The binder, an antibody Fv, covers a surface of helices and adjoining loops on the Asl8081 protein from Nostocales, where acidic side chains and lysines mix with hydrophobic residues.

Target: MTYITSIERIGIAKATQKNISQILTIRFKDVPTELVEKLNKLYDIELLNQLLEKAVTIGSISEFGQQLSQEDKKIDNETSK

Starting Fv: VH: EVQLVESGGGLVQPGGSLRLSCAASGFTFSDFSMNWVRQAPGKGLEWVGEIEAKVFGGTTHYAESVKGRFTISRDDSKNSLYLQMNSLKTEDTAVYYCARLGYGPVPGASEAENEAPWGQGTTVTVSS VL: DIVMTQTPLSLSVTPGQPASISCKSSQSLVTKRRPNELNWVLQKPGQSPQRLIYEISNRDSGVPDRFSGSGSGTDFTLKISRVEAEDVGVYYCMQDLQNPTFGQGTKLEIK

Here is the predicted structure of the unmutated complex.
């Protein structure tokens, strides 16, 4: 099992955010800036990897945006307790 | 140049209704979530509600103090944001701002896209 | 809702002296998924609010470097290293982890 430092986790998260944005841009051309802003605030690596897979498989940028909005609602529920 | 201009404020009696408008220019309006924020005379800022950008499904969210009475809508073809206010109370008296409460700047985005603009506000007075 | 509490609510400062404003949230704004959901907004006399600091410590475009933000968890601070006359106004902290909420505001005046 590889031990990952806090700095390495931040670097992995930022790289994954960038890869997701690149995939979306290749597939859909114009990616709304606020979608990228919301994405760049996510540092959960497991979630980011799930979103990376979604970026490859989803049918539209709006579908990705709604998935991202749903994940924000889950975060809100987690912090409310 | 990024601009937000509110209009439609005025004097209204308690229980009355009023519709505010916000005209946007200088950025791709449909790409951004938009917010209403109010400020009662001599008081601080209070978030009223939000309508999400089209890419997020265009859903609305409201402060508890206005739920069921206020409705936010948008018309992306007219670059316009609206606030329908019903069942107005004296405590709704405030200057109402439309604003883009964005996250931080995104590398590679334009200056207009990275701004967090606020309008100049429109005054609503609810009084007998 | 997340309650934001600012102290002090009023501050009178001689030009050139430092100022410090505290902001406390009713729950942590630093989560493993979203660690940076604290902003500072300034409303100068007779003007609309304008964003000053985003994501705890990042200055918005055109904000002088005498302004600095810091903090983590529930405790956040805005510092002005040398107050100038143009800095007068009301400072608000704001969270947007959930539906946005503002602190009560801190009015900065020149002595």
């Amino acid at each position: 099992m590889t031990y990952i430092t806090s700095i390495e986790r931040i670097g992995i998260a930022k790289a994954t955010q960038k890869n997701i944005s690149q995939i979306l841009t290749i597939r859909f051309k114009d990616v709304p800036t606020e979608l990228v802003e919301k994405l760049n605030k996510l540092y959960d690596i497991e979630l980011l990897n799930q979103l990376l897979e979604k970026a490859v498989t989803i049918g539209s940028i709006s579908e990705f945006g709604q998935q991202l909005s749903q994940e924000d609602k889950k975060i809100d529920n987690e912090t409310s307790k | 140049e990024v601009q937000l201009v509110e209009s439609g404020g005025g004097l209204v009696q308690p229980g009355g209704s009023l519709r505010l408008s916000c005209a946007a220019s200088g950025f791709t309006f449909s790409d951004f979530s938009m917010n209403w924020v109010r400020q009662a005379p001599g008081k601080g800022l209070e978030w009223v509600g939000e309508i999400e950008a089209k890419v997020f499904g265009g859903t609305t969210h409201y402060a508890e103090s206005v739920k069921g009475r206020f409705t936010i809508s948008r018309d992306d073809s007219k670059n316009s944001l609206y606030l329908q206010m019903n069942s107005l109370k004296t405590e709704d008296t405030a200057v109402y701002y439309c604003a883009r409460l964005g996250y931080g700047p995104v590398p590679g985005a334009s200056e207009a896209e990275n701004e967090a603009p606020w309008g100049q506000g429109t005054t609503v007075t609810v009084s007998s | 809702d997340i309650v934001m509490t600012q102290t002090p609510l009023s501050l009178s400062v001689t030009p050139g002296q430092p100022a410090s404003i505290s902001c406390k949230s009713s729950q942590s704004l630093v989560t493993k998924r979203r660690p940076n959901e604290l902003n500072w907004v300034l409303q100068k006399p007779g003007q609309s609010p304008q964003r000053l600091i985003y994501e705890i410590s990042n200055r918005d475009s055109g904000v002088p470097d005498r302004f600095s933000g810091s903090g983590s968890g529930t405790d956040f601070t805005l510092k002005i290293s040398r107050v100038e006359a143009e800095d007068v106004g009301v400072y608000y902290c704001m969270q947007d982890l959930q539906n946005p909420t503002f602190g009560q505001g801190t009015k900065l005046e020149i002595k």

Residues are numbered sequentially along each chain, not by an antibody convention. All structures and binding changes come from a model's assessment of each variant's interface, not from measurement. Each candidate is built on and compared with the parent, the best design so far.

The first candidate changes heavy-chain Tyr103 to Leu in CDR-H3 and is predicted to improve binding. Tyrosine lies against target Glu37 and Lys41 and hydrogen-bonds to Glu37 and Lys38, whereas leucine only grazes Glu37. These thinner contacts do not explain the gain. Leu103 is carried forward.

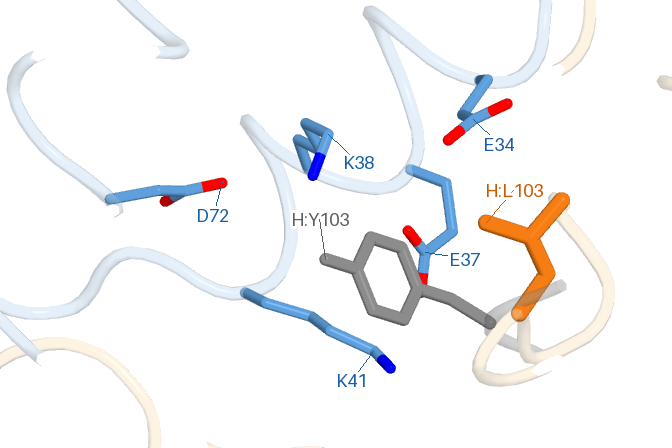
Heavy-chain Tyr103 (gray) to Leu (orange), with target Glu34, Glu37, Lys38, Lys41 and Asp72 in blue. Only one of the repeated predictions is pictured each time, with dashes for its possible hydrogen bonds; the description keeps to bonds found in a majority of the models.

Heavy-chain Lys54 to Glu, in CDR-H2, is predicted to impair binding. Either residue merely brushes target Ser62, so direct contacts offer no explanation, though losing a positive charge may be unfavorable near so many acidic target residues. Lys54 stays.

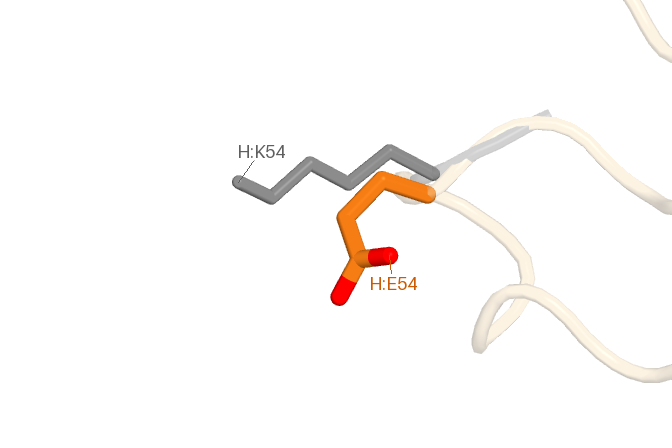
Heavy-chain Lys54 to Glu, with no target residue close enough to draw.

Pairing heavy-chain Phe56 to Leu in CDR-H2 with light-chain Arg33 to Lys in CDR-L1 is predicted to impair binding severely. In the parent, the phenylalanine rests against target Glu34, Leu35, Lys38, Gly65 and Ser69, while the arginine forms salt bridges with target Asp44, Glu71 and Glu78. The candidate cannot be placed reliably on the target, so its contacts are unknown. Both substitutions look conservative and neither can be blamed alone; both are dropped.

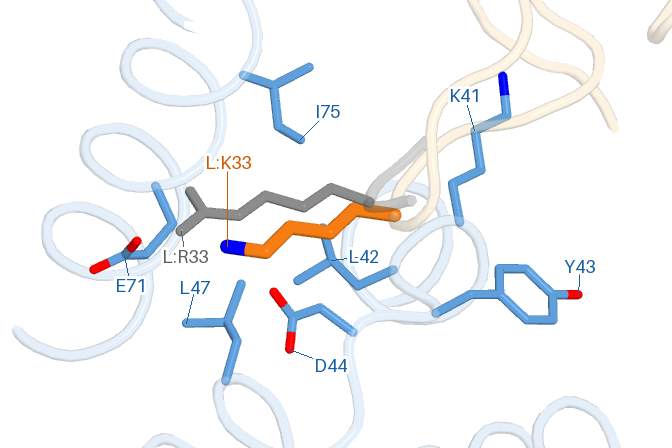
Light-chain Arg33 to Lys, laid onto the parent's pose near target Tyr43, Asp44, Glu71 and Ile75.

Heavy-chain Gly57 to Lys, in CDR-H2, together with light-chain Arg33 to Asn is predicted to impair binding greatly. The glycine lies at the fringe of the interface near target Gln66, and the candidate's position is again too uncertain to assign contacts. Losing the arginine's charge or the glycine's backbone freedom could each be costly. The parent is kept.

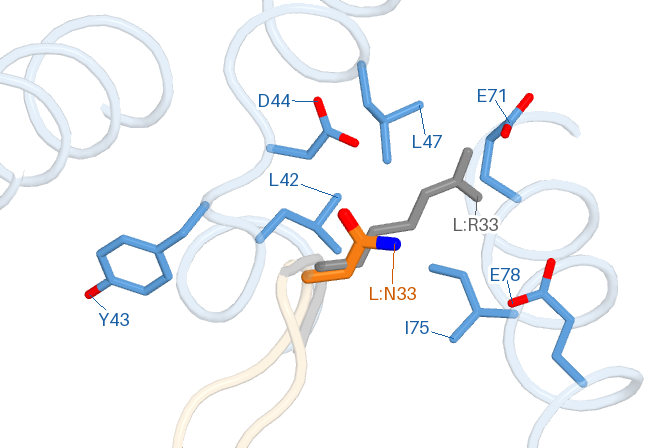
Light-chain Arg33 to Asn, with target Tyr43, Asp44, Glu71, Ile75 and Glu78.

In CDR-H1, heavy-chain Phe32 to Arg is predicted to improve binding. Phenylalanine leans on target Thr33; arginine instead lies along target Glu34 and forms salt bridges with Glu34 and Glu37. Matching this acidic patch probably outweighs losses elsewhere, including the bridge from light-chain Arg33 to target Asp44. This candidate becomes the parent.

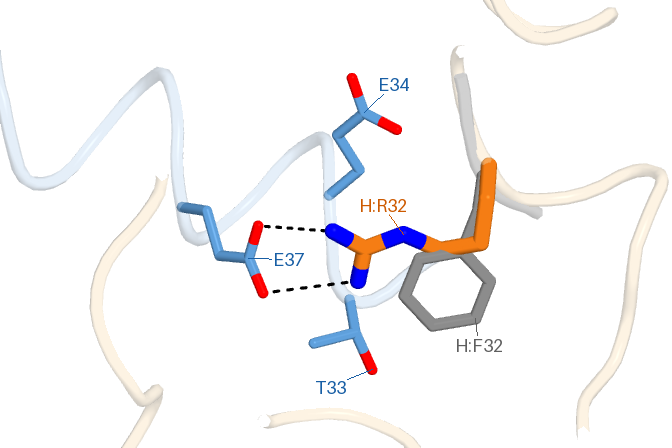
Heavy-chain Phe32 to Arg, beside target Thr33, Glu34 and Glu37.

Changing heavy-chain Ala109 to Tyr in CDR-H3 is predicted to impair binding. Alanine scarcely reaches target Thr33, while tyrosine packs against Thr33 and Val36 and hydrogen-bonds to the backbone of target Val31. The added contacts leave the decline unexplained, a reminder that more contact need not mean a better design. Ala109 remains.

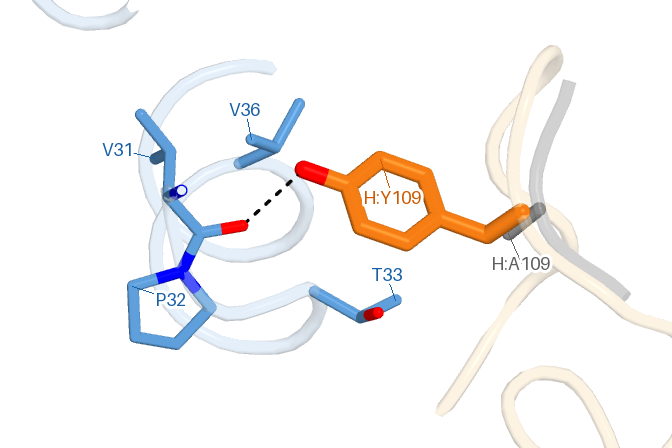
Heavy-chain Ala109 to Tyr, with target Val31, Pro32, Thr33 and Val36.

Light-chain Lys32 to Phe, in CDR-L1, is predicted to impair binding. Lysine makes a backbone hydrogen bond with target Asp44 and a salt bridge with target Glu78. Phenylalanine gives these up to lie against target Arg9, and neighboring light-chain Arg33 trades its bridge to target Glu71 for one to Asp44. A neutral ring seems a poor match for these acids, and the lysine is retained.

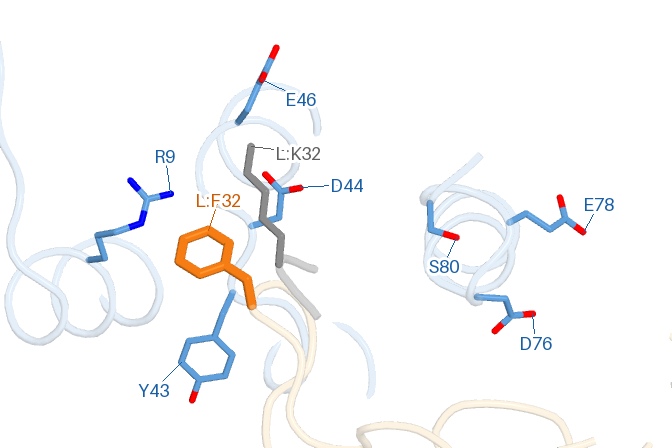
Light-chain Lys32 to Phe, with target Arg9, Tyr43, Asp44 and Glu78.

The substitution of heavy-chain Arg32 to His is predicted to impair binding sharply. The salt bridges to target Glu34 and Glu37 disappear, leaving only a glancing contact with Glu34. Histidine is shorter and mostly neutral, and since phenylalanine also trails arginine, this position appears to reward reach and positive charge. Arg32 stays.

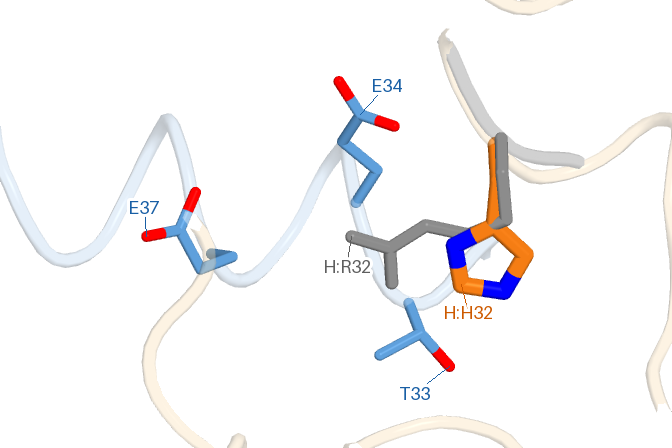
Heavy-chain Arg32 to His, near target Thr33, Glu34 and Glu37.

Combining heavy-chain Lys54 to Ser with heavy-chain Leu103 to Asp is predicted to impair binding. Position 54 remains marginal, just reaching target Ser62. In this parent, leucine lies against target Glu37 and Lys41, and aspartate keeps only the Lys41 contact. A carboxylate near Glu37 may be unwelcome, but the two substitutions cannot be separated. Neither is kept.

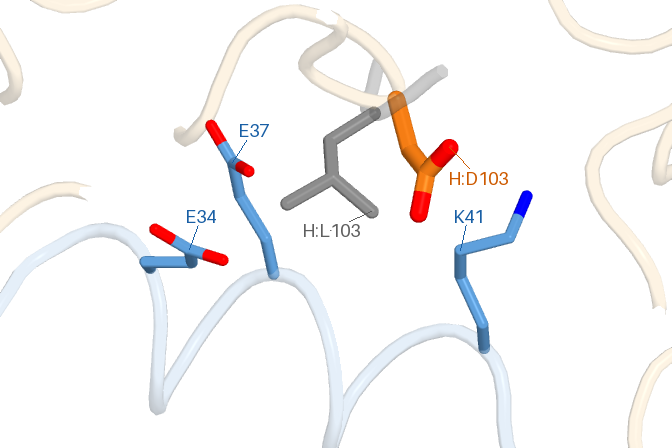
Heavy-chain Leu103 to Asp, with target Glu34, Glu37 and Lys41.

Heavy-chain Leu103 to Tyr, accompanied by light-chain Asp60 to Ala in CDR-L2, is predicted to improve binding. The restored tyrosine only skims target Glu37 and Lys41, which leucine packs against, and light-chain position 60 has no consistent target contact before or after. Heavy-chain Asp31 regains contact with target Pro32, but nothing clearly explains the gain. Given the earlier advantage of leucine, tyrosine cannot be assumed responsible. Both substitutions enter the parent.

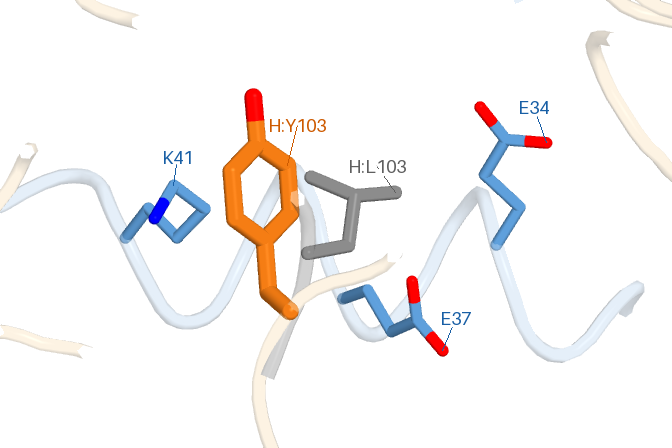
Heavy-chain Leu103 to Tyr, beside target Glu34, Glu37 and Lys41.

On its own, light-chain Arg33 to Gln is predicted to impair binding. Glutamine preserves the backbone hydrogen bond with target Tyr43 and hydrogen-bonds to Asp44, but loses the arginine's salt bridge to target Glu71 and its contact with Leu47. This suggests that a shorter, neutral polar group cannot stand in for arginine. The parent is unchanged.

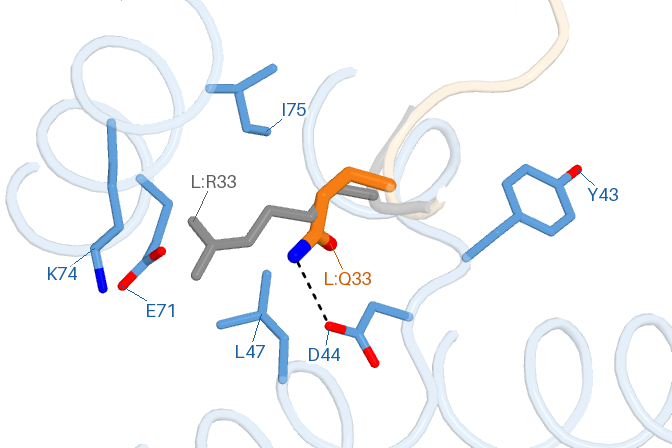
Light-chain Arg33 to Gln, among target Tyr43, Asp44, Leu47, Glu71 and Ile75.

Together, heavy-chain Ala109 to Thr and light-chain Arg33 to Glu are predicted to impair binding. Threonine, like alanine, hardly meets target Thr33. Glutamate holds the backbone bond to target Tyr43 but forfeits the Glu71 bridge and brings negative charge close to target Asp44 and Glu78. Repulsion is plausible, although the threonine may also contribute. Both are discarded.

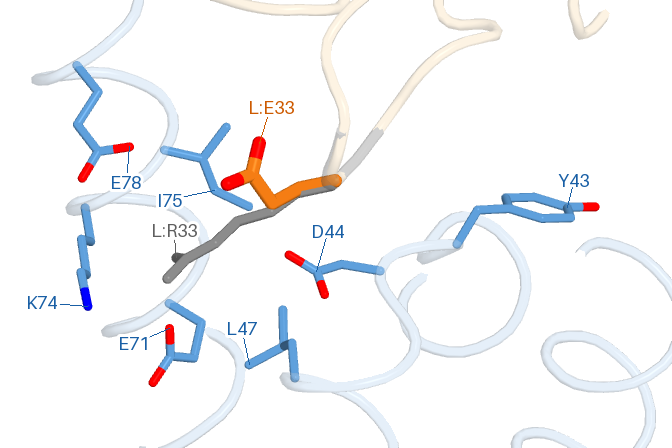
Light-chain Arg33 to Glu, with target Tyr43, Asp44, Glu71 and Glu78.

With light-chain Lys32 to Arg, predicted binding is essentially unchanged. Lysine's packing and backbone hydrogen bond with target Asp44 give way to a salt bridge with the same residue. Set beside the phenylalanine result, this suggests that positive charge matters more here than the exact contact. The parent keeps lysine.

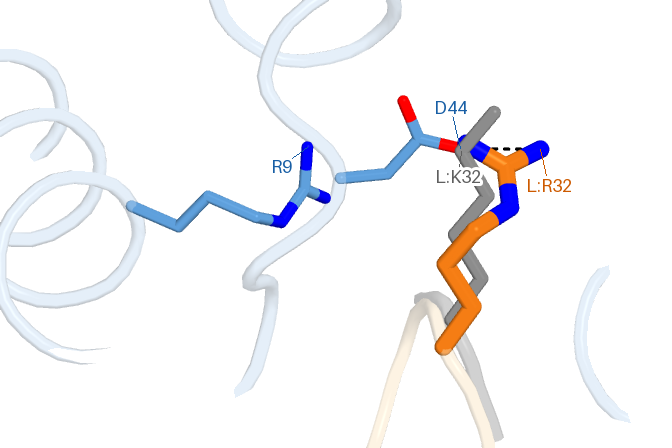
Light-chain Lys32 to Arg, near target Arg9 and Asp44.

Heavy-chain Gly104 to Ser, in CDR-H3, is predicted to leave binding about the same. A faint contact with target Glu37 becomes a backbone hydrogen bond, and heavy-chain Gly102 gains one to target Lys41. Such bonds may do little more than replace bonds to water. Gly104 stays.

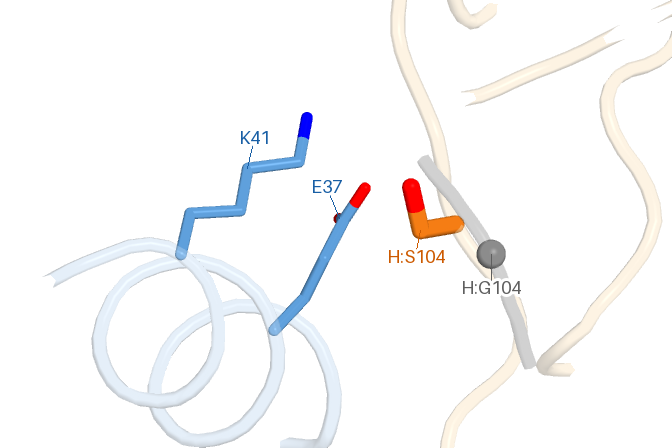
Heavy-chain Gly104 to Ser, with target Glu37 and Lys41.

Light-chain Glu37 to Asp in CDR-L1, combined with light-chain Glu55 to Met in CDR-L2, is predicted to improve binding. The shorter aspartate keeps the salt bridge to target Lys41 without packing against it. Position 55 shifts from grazing target Lys41 to grazing Asn40 and Tyr43. Meanwhile, light-chain Arg33 gains a salt bridge to target Asp76 and a hydrogen bond to the backbone of Glu71. CDR-L1 may be better seated, but neither substitution can take sole credit. Both are carried forward.

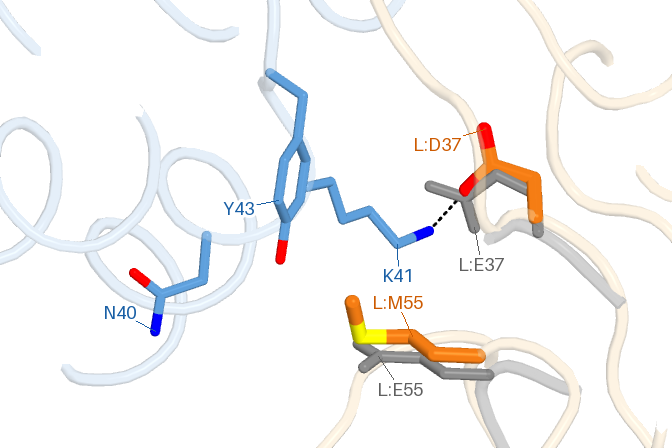
Light-chain Glu37 to Asp and Glu55 to Met, with target Asn40, Lys41 and Tyr43.

Changing heavy-chain Phe56 to Met is predicted to impair binding. Methionine still meets target Leu35, Lys38 and Gly65 and adds Leu68 and Ser69, but loses Glu34. Nearby, heavy-chain Glu52 loses its salt bridge to target Lys38. The rigid ring may organize this patch better than an aliphatic chain, which also fits the earlier candidate carrying leucine here. Phe56 is retained.

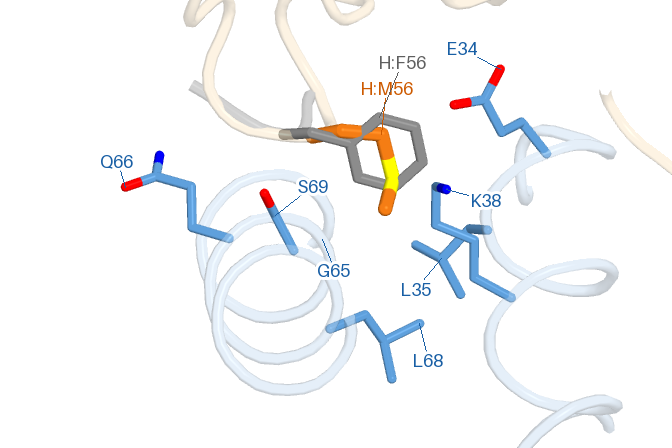
Heavy-chain Phe56 to Met, among target Glu34, Leu35, Lys38, Gly65, Leu68 and Ser69.

The best design overall carries heavy-chain Phe32 to Arg and light-chain Glu37 to Asp, Glu55 to Met and Asp60 to Ala, with heavy-chain Tyr103 restored. Its interface is confidently modelled, and it is predicted to bind far better than the starting Fv.

Final Fv: VH: EVQLVESGGGLVQPGGSLRLSCAASGFTFSDRSMNWVRQAPGKGLEWVGEIEAKVFGGTTHYAESVKGRFTISRDDSKNSLYLQMNSLKTEDTAVYYCARLGYGPVPGASEAENEAPWGQGTTVTVSS VL: DIVMTQTPLSLSVTPGQPASISCKSSQSLVTKRRPNDLNWVLQKPGQSPQRLIYMISNRASGVPDRFSGSGSGTDFTLKISRVEAEDVGVYYCMQDLQNPTFGQGTKLEIK

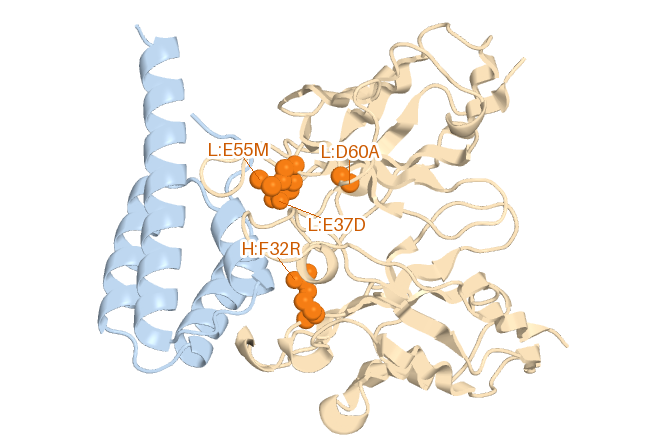
The whole final complex, with the target pale blue, the binder pale orange and side chains that differ from the start as orange spheres.

Against this target, the predictions favor long, positive side chains facing the acidic patches. Heavy-chain Arg32 meets target Glu34 and Glu37, light-chain Arg33 reaches target Glu71 and Asp76, and either lysine or arginine suits light-chain position 32 beside target Asp44. The target's lysines have acidic partners in the final model: light-chain Asp37 and Asp96 for Lys41, heavy-chain Glu52 for Lys38, and heavy-chain Glu50 for Lys73.

For packing, the predictions favor the aromatic ring of heavy-chain Phe56 against target Leu35, Lys38 and Gly65. Heavy-chain Val55 and Val106, though never varied, add nonpolar contact, and heavy-chain position 103 accommodates leucine or tyrosine. The changes to avoid are neutralizing or reversing the key positive charges, replacing heavy-chain Phe56 with an aliphatic side chain, making heavy-chain position 54 acidic, and putting a bulky ring at heavy-chain position 109 merely to gain contact.